Client: A tryptophan sits in a loop of my target, a DNA ligase from Clostridia, just ahead of two glutamates. What should a nanobody bring to that site?

The target: MIIQPDRESRNVNELFYEYEARRIAELNEIFGEVELTAAEKRTLIWLAGWEESTVANVISAVRKAMEAEAKRQELPPVRRTEKPPAGRKGSF

The starting nanobody: QLQLVESGGGLVQAGGSMRLSCAASGTFSIIIMGWHRQAPGKQRELVAKISSDGTSYDDSVKGRFTISRDNTKNTVYLQMNSLKVEDTAVYYCAAVIAGGGYELYWGQGTQVTVSS

A model of the two together, with the target as the first chain:
């Protein structure tokens, strides 16, 4: 979960604070239950300060990468029970 | 450097209309634009803002004022209708740039005076 830093501690205006809050909420749709490092959280909070389209494009790319990985896991795994002998075919 | 230049202020009778313009110069990507005002003896207050999330207005101007933005010209407008004496203030254009963190860029301000 990415927690928006306190407005008062950063001396930010309300225009940006509300904008940032919305981008952070969008990022938490994919990162809200992810164990993030402090550095990763700072980077994502920094990202929330950019264009809405920038944040949306990052989220879209991450979702596509997650979908591509899920589809890879639907394929039969390469069999790993032994080194292939000469002439033996793997089932994949 | 981001520079904001307001225009369109002046003297108007109560019940009248006025349109303010704010042109931004520079190559920065502006994520939020807005209008603030400061009446004599009062704190500067947000009047209207516009971003990709839409528009928002102070309750005292809702239904009378309209903010709009022309992204191709990097210009924001404030159409002020049904003006009241209490709308008398210096009006400031404000902007937030992408990646600019919490910095708020200000214009020099334009006087709006509503006479009864």
């Amino acid at each position: 979960m990415i927690i928006q830093p306190d407005r008062e501690s950063r001396n930010v205006n309300e225009l940006f604070y509300e904008y940032e809050a919305r981008r952070i909420a969008e990022l938490n749709e994919i990162f809200g239950e992810v164990e993030l490092t402090a550095a990763e959280k700072r980077t994502l909070i920094w990202l929330a300060g950019w264009e809405e389209s920038t944040v949306a494009n990052v989220i879209s790319a991450v979702r596509k990468a997650m979908e591509a990985e899920a589809k890879r896991q639907e394929l039969p795994p390469v069999r790993r029970t032994e080194k292939p002998p000469a002439g033996r075919k793997g089932s994949f | 450097q981001l520079q904001l230049v307001e225009s369109g202020g002046g003297l108007v009778q109560a019940g009248g209309s006025m349109r303010l313009s704010c042109a931004a110069s520079g190559t920065f990507s502006i994520i939020i634009m807005g209008w603030h005002r400061q009446a004599p003896g009062k704190q500067r207050e947000l009047v209207a803002k516009i971003s990709s999330d839409g528009t928002s207005y102070d309750d005292s101007v809702k239904g009378r004022f309209t903010i709009s933005r022309d992204n191709t010209k990097n210009t924001v407008y404030l159409q002020m209708n049904s003006l009241k004496v209490e709308d008398t203030a210096v009006y400031y254009c404000a902007a937030v740039i992408a990646g600019g963190g919490y910095e708020l860029y200000w214009g020099q301000g334009t006087q709006v005076t509503v006479s009864s």

Consultant: Every structure and outcome here is a model's prediction, not an experimental finding. Numbering runs sequentially along each chain, with no antibody scheme. Edits are always to the binder and build on the best design so far, the parent.

Client: Ile32 in CDR1 rests on target Leu15 and Tyr19, and Gly101 in CDR3 grazes target Phe16. Would Ile32 to Met with Gly101 to Trp hurt predicted binding?

Consultant: Yes, it's predicted to hurt badly. No reliable complex emerges. Added bulk may be responsible, but neither edit is isolated.

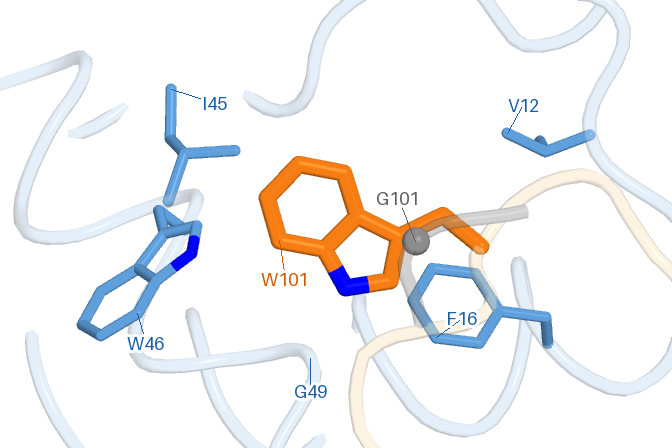
Gly101 to Trp near target Val12, Phe16 and Trp46, with the old side chain gray, the new orange and target residues blue. These views use one predicted model apiece and draw its polar contacts as dashes; the text counts only contacts that most of the models share.

Client: Gly99 in CDR3 hydrogen-bonds to target Gly49, backbone to backbone. With Gly99 to Asn, would the modelled hold be firmer?

Consultant: No, much less firm in the model, with no settled placement. Asparagine can make that backbone bond too, so the contacts don't explain this.

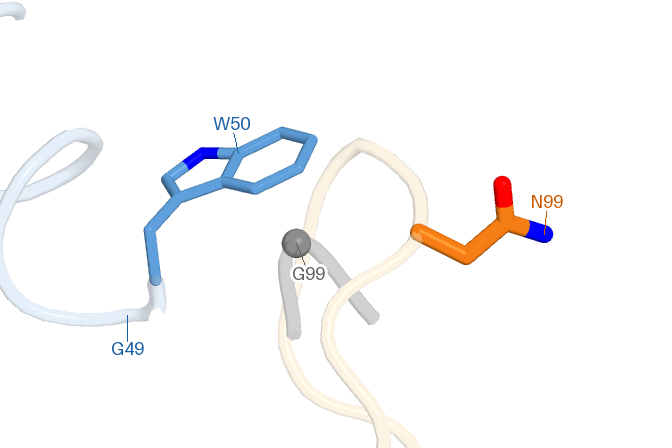
Gly99 to Asn, overlaid on the parent's pose, beside target Gly49 and Trp50.

Client: Ile31 lies against target Phe16, Tyr19 and Glu51, and Leu104 against target Asn13. Does Ile31 to Val with Leu104 to Phe reduce predicted binding?

Consultant: Yes, sharply, and the docking becomes uncertain. Valine may underfill the aromatic patch, or phenylalanine may crowd its neighbors.

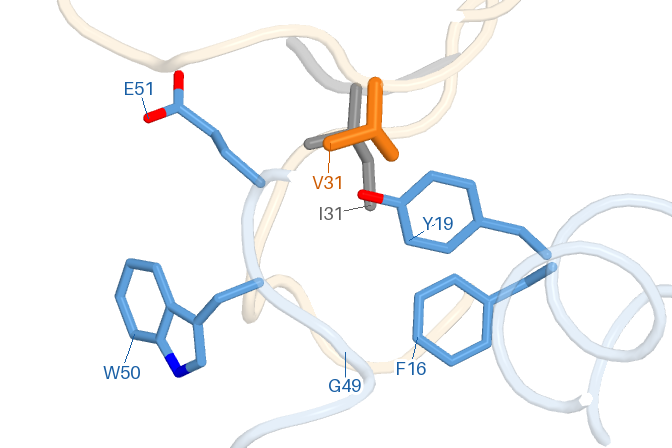
Ile31 to Val among target Phe16, Tyr19 and Glu51.

Client: Asp53 in CDR2 forms salt bridges with target Arg22 and Arg23. After Asp53 to Tyr, how well should the design bind?

Consultant: Far less well, by prediction, with no dependable arrangement. Losing the negative charge facing those arginines is the likely cause.

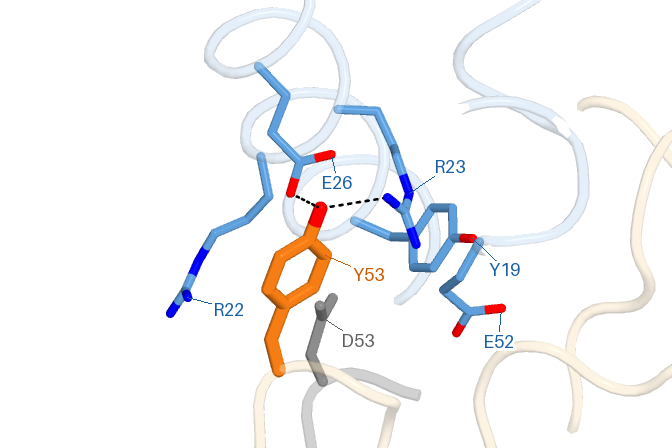
Asp53 to Tyr near target Arg22, Arg23 and Glu26.

Client: Ser51 skims target Tyr19, and Gly99 bonds to target Gly49. Might Ser51 to Val with Gly99 to Phe be expected to bind more poorly?

Consultant: Yes, much poorer binding is expected. There is no trustworthy structure to show which edit matters.

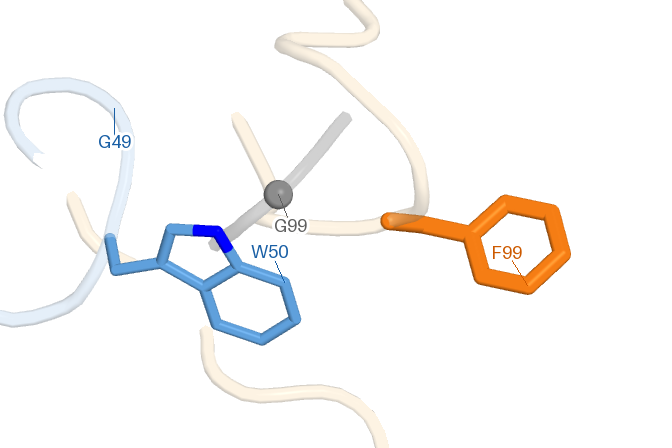
Gly99 to Phe, overlaid on the parent's pose, beside target Gly49 and Trp50.

Client: Asp53 to Tyr with Leu104 to Asn changes the partners of the target's arginines and Asn13. Can this design out-bind the parent in the model?

Consultant: No, it falls far short, with no clear modelled complex. The tyrosine edit does that alone, so we learn little about position 104.

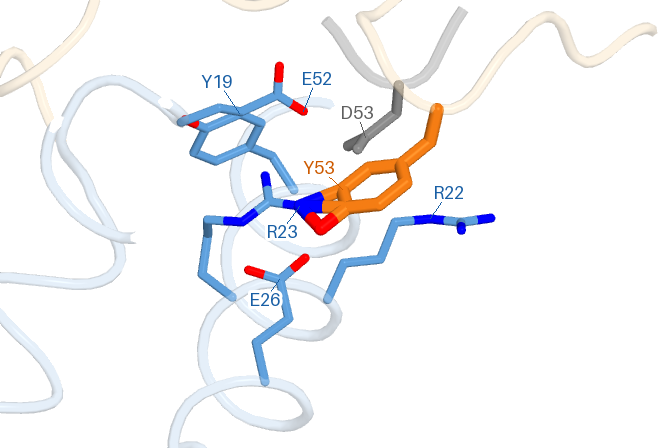
Asp53 to Tyr with target Tyr19, Arg22 and Arg23.

Client: Ile32 meets target Leu15 and Tyr19, while Tyr102 covers target Val12 and Phe16 and bonds through its backbone to target Asn13. Would Ile32 to Val with Tyr102 to Arg hurt predicted binding?

Consultant: No, it's predicted to help, and this becomes the parent. Val32 keeps the same partners, while Arg102 only brushes target Arg10 through Asn13. Binder Gly101's backbone now bonds to that asparagine, binder Lys49 leaves target Leu15, and binder Asp53 nears the like-charged target Glu26. CDR3 may settle more comfortably, though neither edit can take sole credit.

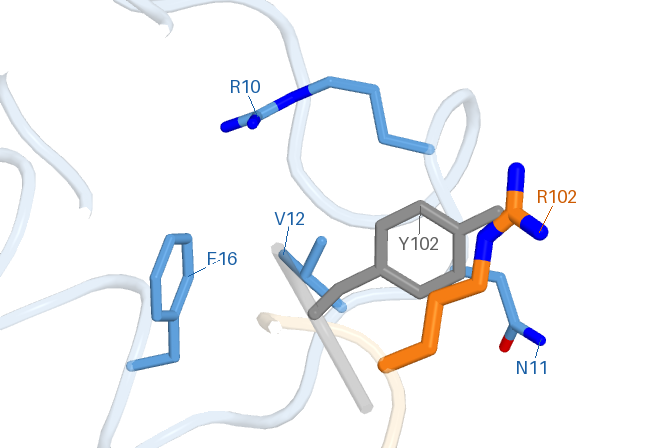
Tyr102 to Arg near target Arg10, Asn11, Val12 and Phe16.

Client: Ser29 hydrogen-bonds to target Glu51, and Gly99 to target Gly49. With Ser29 to Thr and Gly99 to Asn, would the modelled grip be firmer?

Consultant: No, the predicted grip is far weaker and the placement unresolved. This echoes the earlier Asn99 design, though threonine may contribute.

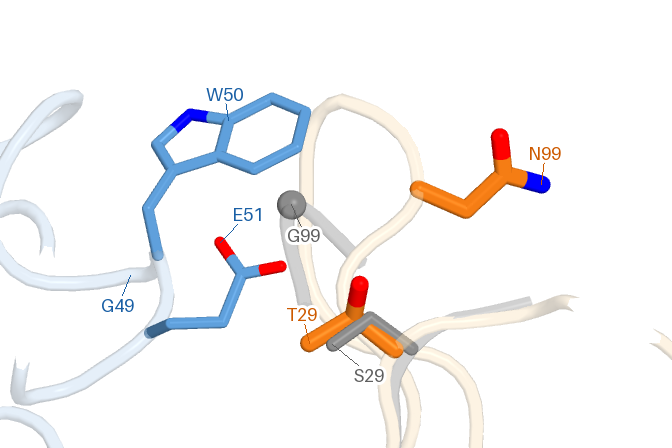
Ser29 to Thr and Gly99 to Asn, overlaid on the parent's pose, with target Gly49, Trp50 and Glu51.

Client: Ala98 nestles against target Trp50 and Glu51. Does Ala98 to Leu reduce predicted binding?

Consultant: Yes, greatly. No convincing complex forms, perhaps because leucine is too large to sit so close to that loop.

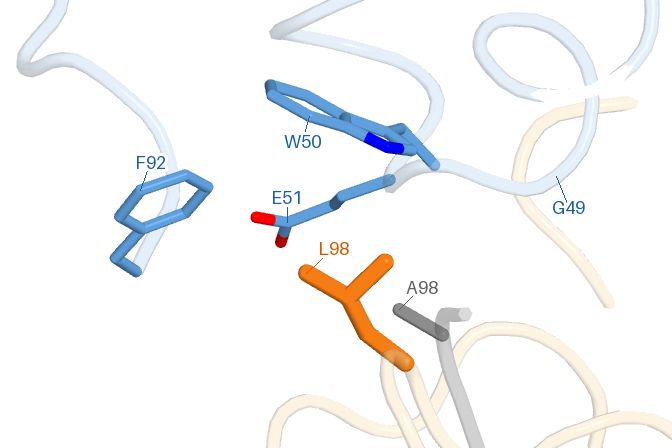
Ala98 to Leu beside target Gly49, Trp50 and Glu51.

Client: Gly100 has no lasting contact with the target. After Gly100 to Arg, how well should the design bind?

Consultant: Better than before, by prediction, so it is carried forward. Arg100 also lacks a steady partner, but binder Lys49 regains target Leu15 and binder Asp53 bridges to target Arg22. The benefit may be indirect, since replacing glycine restricts a loop's flexibility.

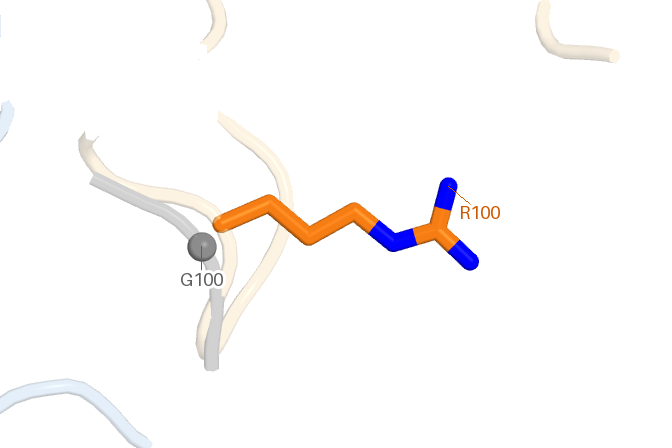
Gly100 to Arg, with no target residue near enough to draw.

Client: Might Gly99 to Ile, at the backbone bond to target Gly49, be expected to bind more poorly?

Consultant: Yes, far poorer binding is expected, with no reliable docking. A side chain branched so near the backbone may not suit this loop's shape.

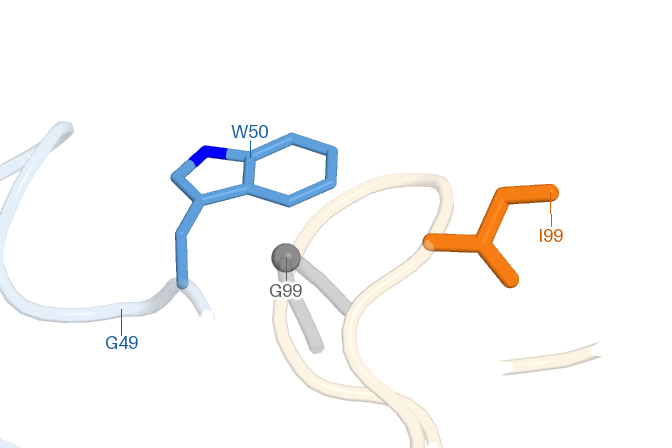
Gly99 to Ile, overlaid on the parent's pose, beside target Gly49 and Trp50.

Client: Lys49 touches target Leu15 and pairs with target Glu18, and Arg102 now bonds to target Arg10's backbone. Can Lys49 to Leu with Arg102 to Ser beat the parent's predicted binding?

Consultant: No, it falls short. Leu49 still touches target Leu15, joined by binder Leu104, but Ser102 merely grazes target Asn11 and Val12. The lost salt bridge or the lost hydrogen bond could account for it.

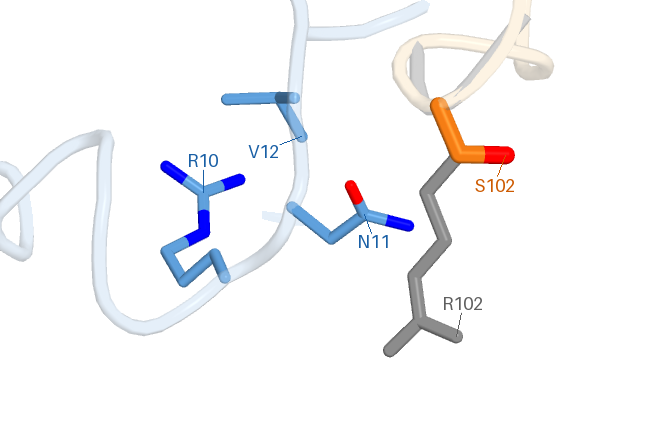
Arg102 to Ser near target Arg10, Asn11 and Val12.

Client: Val96 sits on target Leu15 and Phe16, and Gly101's backbone bonds to target Asn13. Would Val96 to Thr with Gly101 to Trp hurt in the model?

Consultant: Yes, it's predicted to hurt a lot. Trp101 keeps the backbone bonding and reaches target Val12, Phe16 and Trp46. Thr96 bonds to target Asn13 but leaves Leu15, and binder Asp53 loses its bridge to target Arg22. The added contacts may not repay a polar group on a greasy patch, or tryptophan may strain the loop.

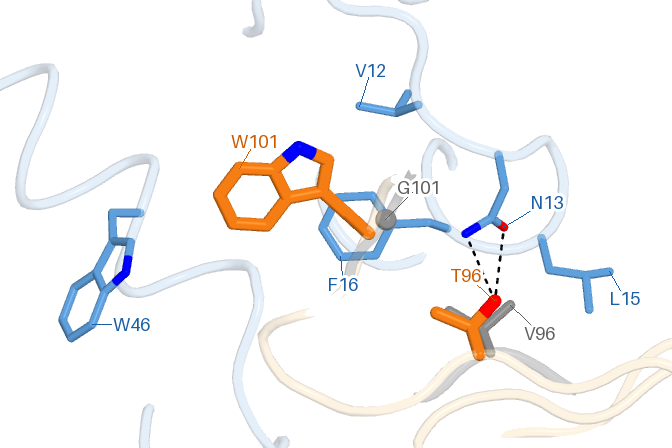
Gly101 to Trp and Val96 to Thr among target Asn13, Leu15, Phe16 and Trp46.

Client: Asp53 pairs with target Arg22 and Arg23, near target Glu26. With Asp53 to Glu, would the modelled hold be firmer?

Consultant: No, the predicted hold is much weaker. The bridges survive and binder Ser52 gains a hydrogen bond to target Glu52, but Glu53 lies near both that glutamate and Glu26. Its extra length probably brings repulsion.

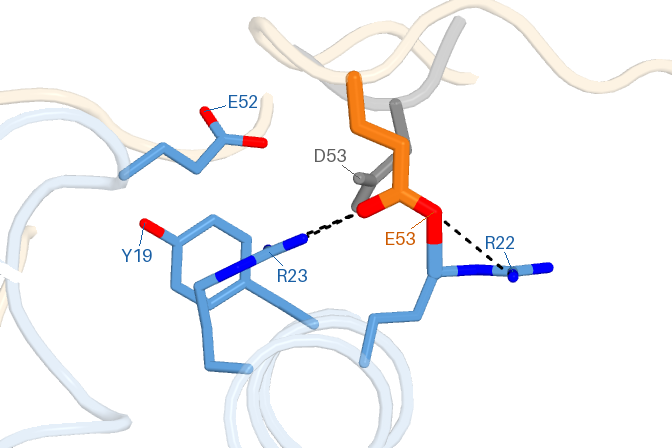
Asp53 to Glu near target Arg22, Arg23 and Glu52.

Client: In this parent, Gly99 still bonds to target Gly49. Does Gly99 to Asn reduce predicted binding here?

Consultant: No, it increases it, giving a new parent. Asn99 keeps the backbone bond, hydrogen-bonds to target Trp46's backbone and lies against target Gly49 and Trp50. Binder Asp53 loses its bridge to target Arg22, and binder Ala98 leaves target Glu51. The earlier Asn99 designs both lack Arg100, so the surrounding loop may decide whether asparagine fits.

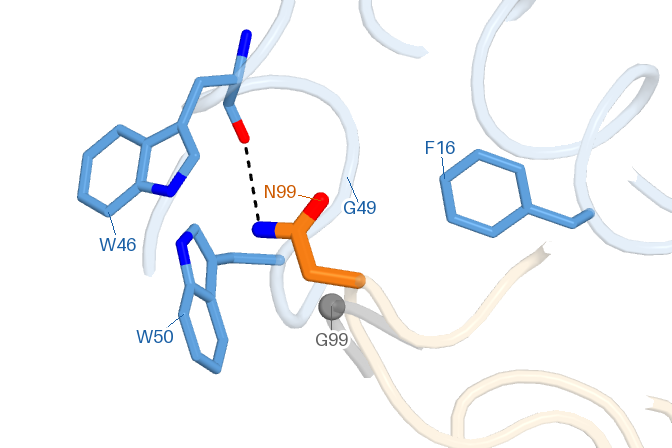
Gly99 to Asn with target Trp46, Gly49 and Trp50.

Client: Ser29 bonds to target Glu51, and Ser51 skims target Tyr19. Can Ser29 to Thr with Ser51 to Arg out-bind the parent in the model?

Consultant: No, it's predicted to fall short. Thr29 keeps the contact but loses the hydrogen bond. Arg51 leans on target Tyr19 and Arg22, placing positive charge beside the target's arginines. Either change could be costly.

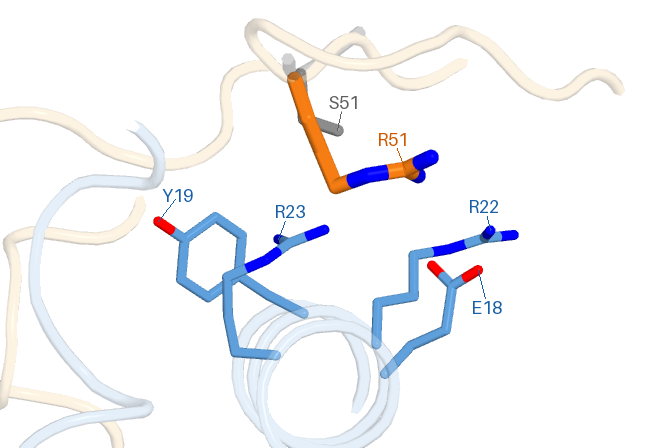
Ser51 to Arg near target Tyr19, Arg22 and Arg23.

Client: Ser29 has that Glu51 bond, and Val96 covers target Leu15 and Phe16. After Ser29 to Gly with Val96 to Ile, what binding is expected?

Consultant: Probably much weaker than before. Gly29 hardly reaches the glutamate. Ile96 keeps its partners, but binder Leu46 leaves target Leu15, and binder Gly101 and Glu103 lose backbone bonds to target Asn13. The missing hydroxyl may matter, or isoleucine may displace CDR3.

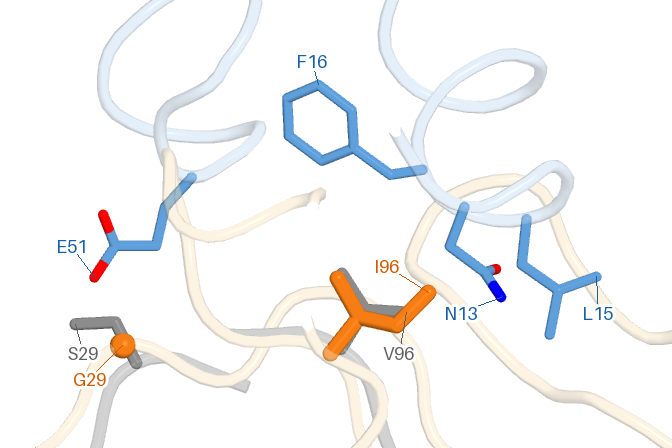
Val96 to Ile and Ser29 to Gly with target Asn13, Leu15, Phe16 and Glu51.

Client: Might Ser29 to His with Leu104 to Gln, at the contacts with target Glu51 and Asn13 respectively, be expected to bind more poorly?

Consultant: Yes, poorer binding is expected. His29 keeps the hydrogen bond and adds target Trp50, while Gln104 touches target Asn13 and Leu15. These contacts don't explain the decline.

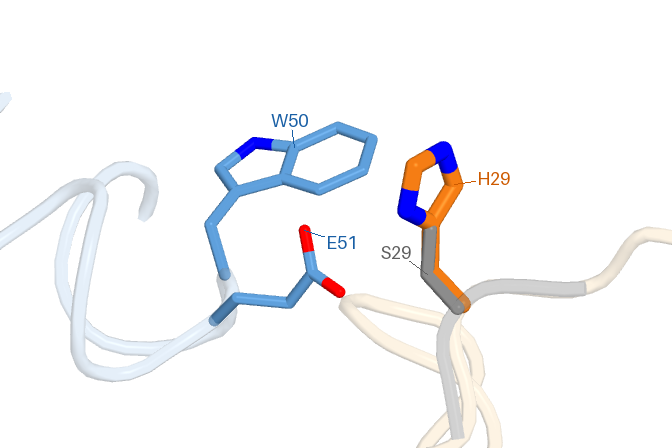
Ser29 to His beside target Trp50 and Glu51.

Client: Which design comes out best overall?

Consultant: The one combining Ile32 to Val, Gly99 to Asn, Gly100 to Arg and Tyr102 to Arg. It is predicted to bind far better than the start, with a confidently modelled interface.

Its sequence: QLQLVESGGGLVQAGGSMRLSCAASGTFSIIVMGWHRQAPGKQRELVAKISSDGTSYDDSVKGRFTISRDNTKNTVYLQMNSLKVEDTAVYYCAAVIANRGRELYWGQGTQVTVSS

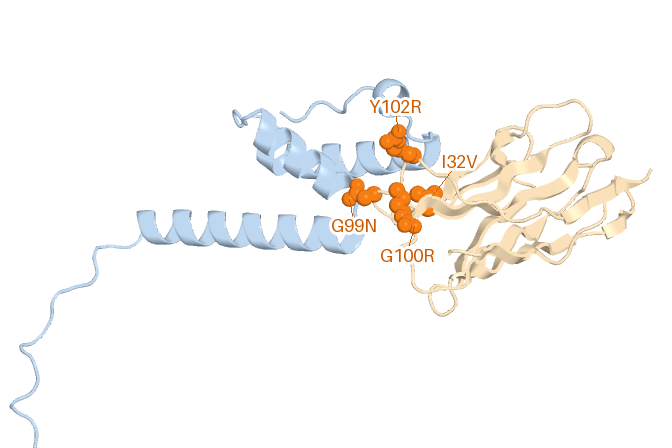
The whole final complex, target pale blue and binder pale orange, with side chains that differ from the start as orange spheres.

Client: So what does this target want from a binder?

Consultant: The predictions favor modest hydrophobic side chains over target Leu15, Phe16 and Tyr19, supplied by binder Ile31, Val32, Leu46 and Val96. Around them, they favor binder Ser29 bonding to target Glu51, Lys49 pairing with target Glu18, a short acid at 53 facing the target's arginines, and CDR3 backbone bonds to target Asn13. Beside target Trp50, they favor small Ala98 and Asn99, the latter only in the design that already carries Val32, Arg100 and Arg102.

They argue against tyrosine or glutamate at binder position 53 and large hydrophobic residues at 98 or 99. Replacing Ser29, Val96 or Leu104, or adding Trp101, also looks unfavorable, though only paired edits support that. Extra contacts alone do not ensure better predicted binding.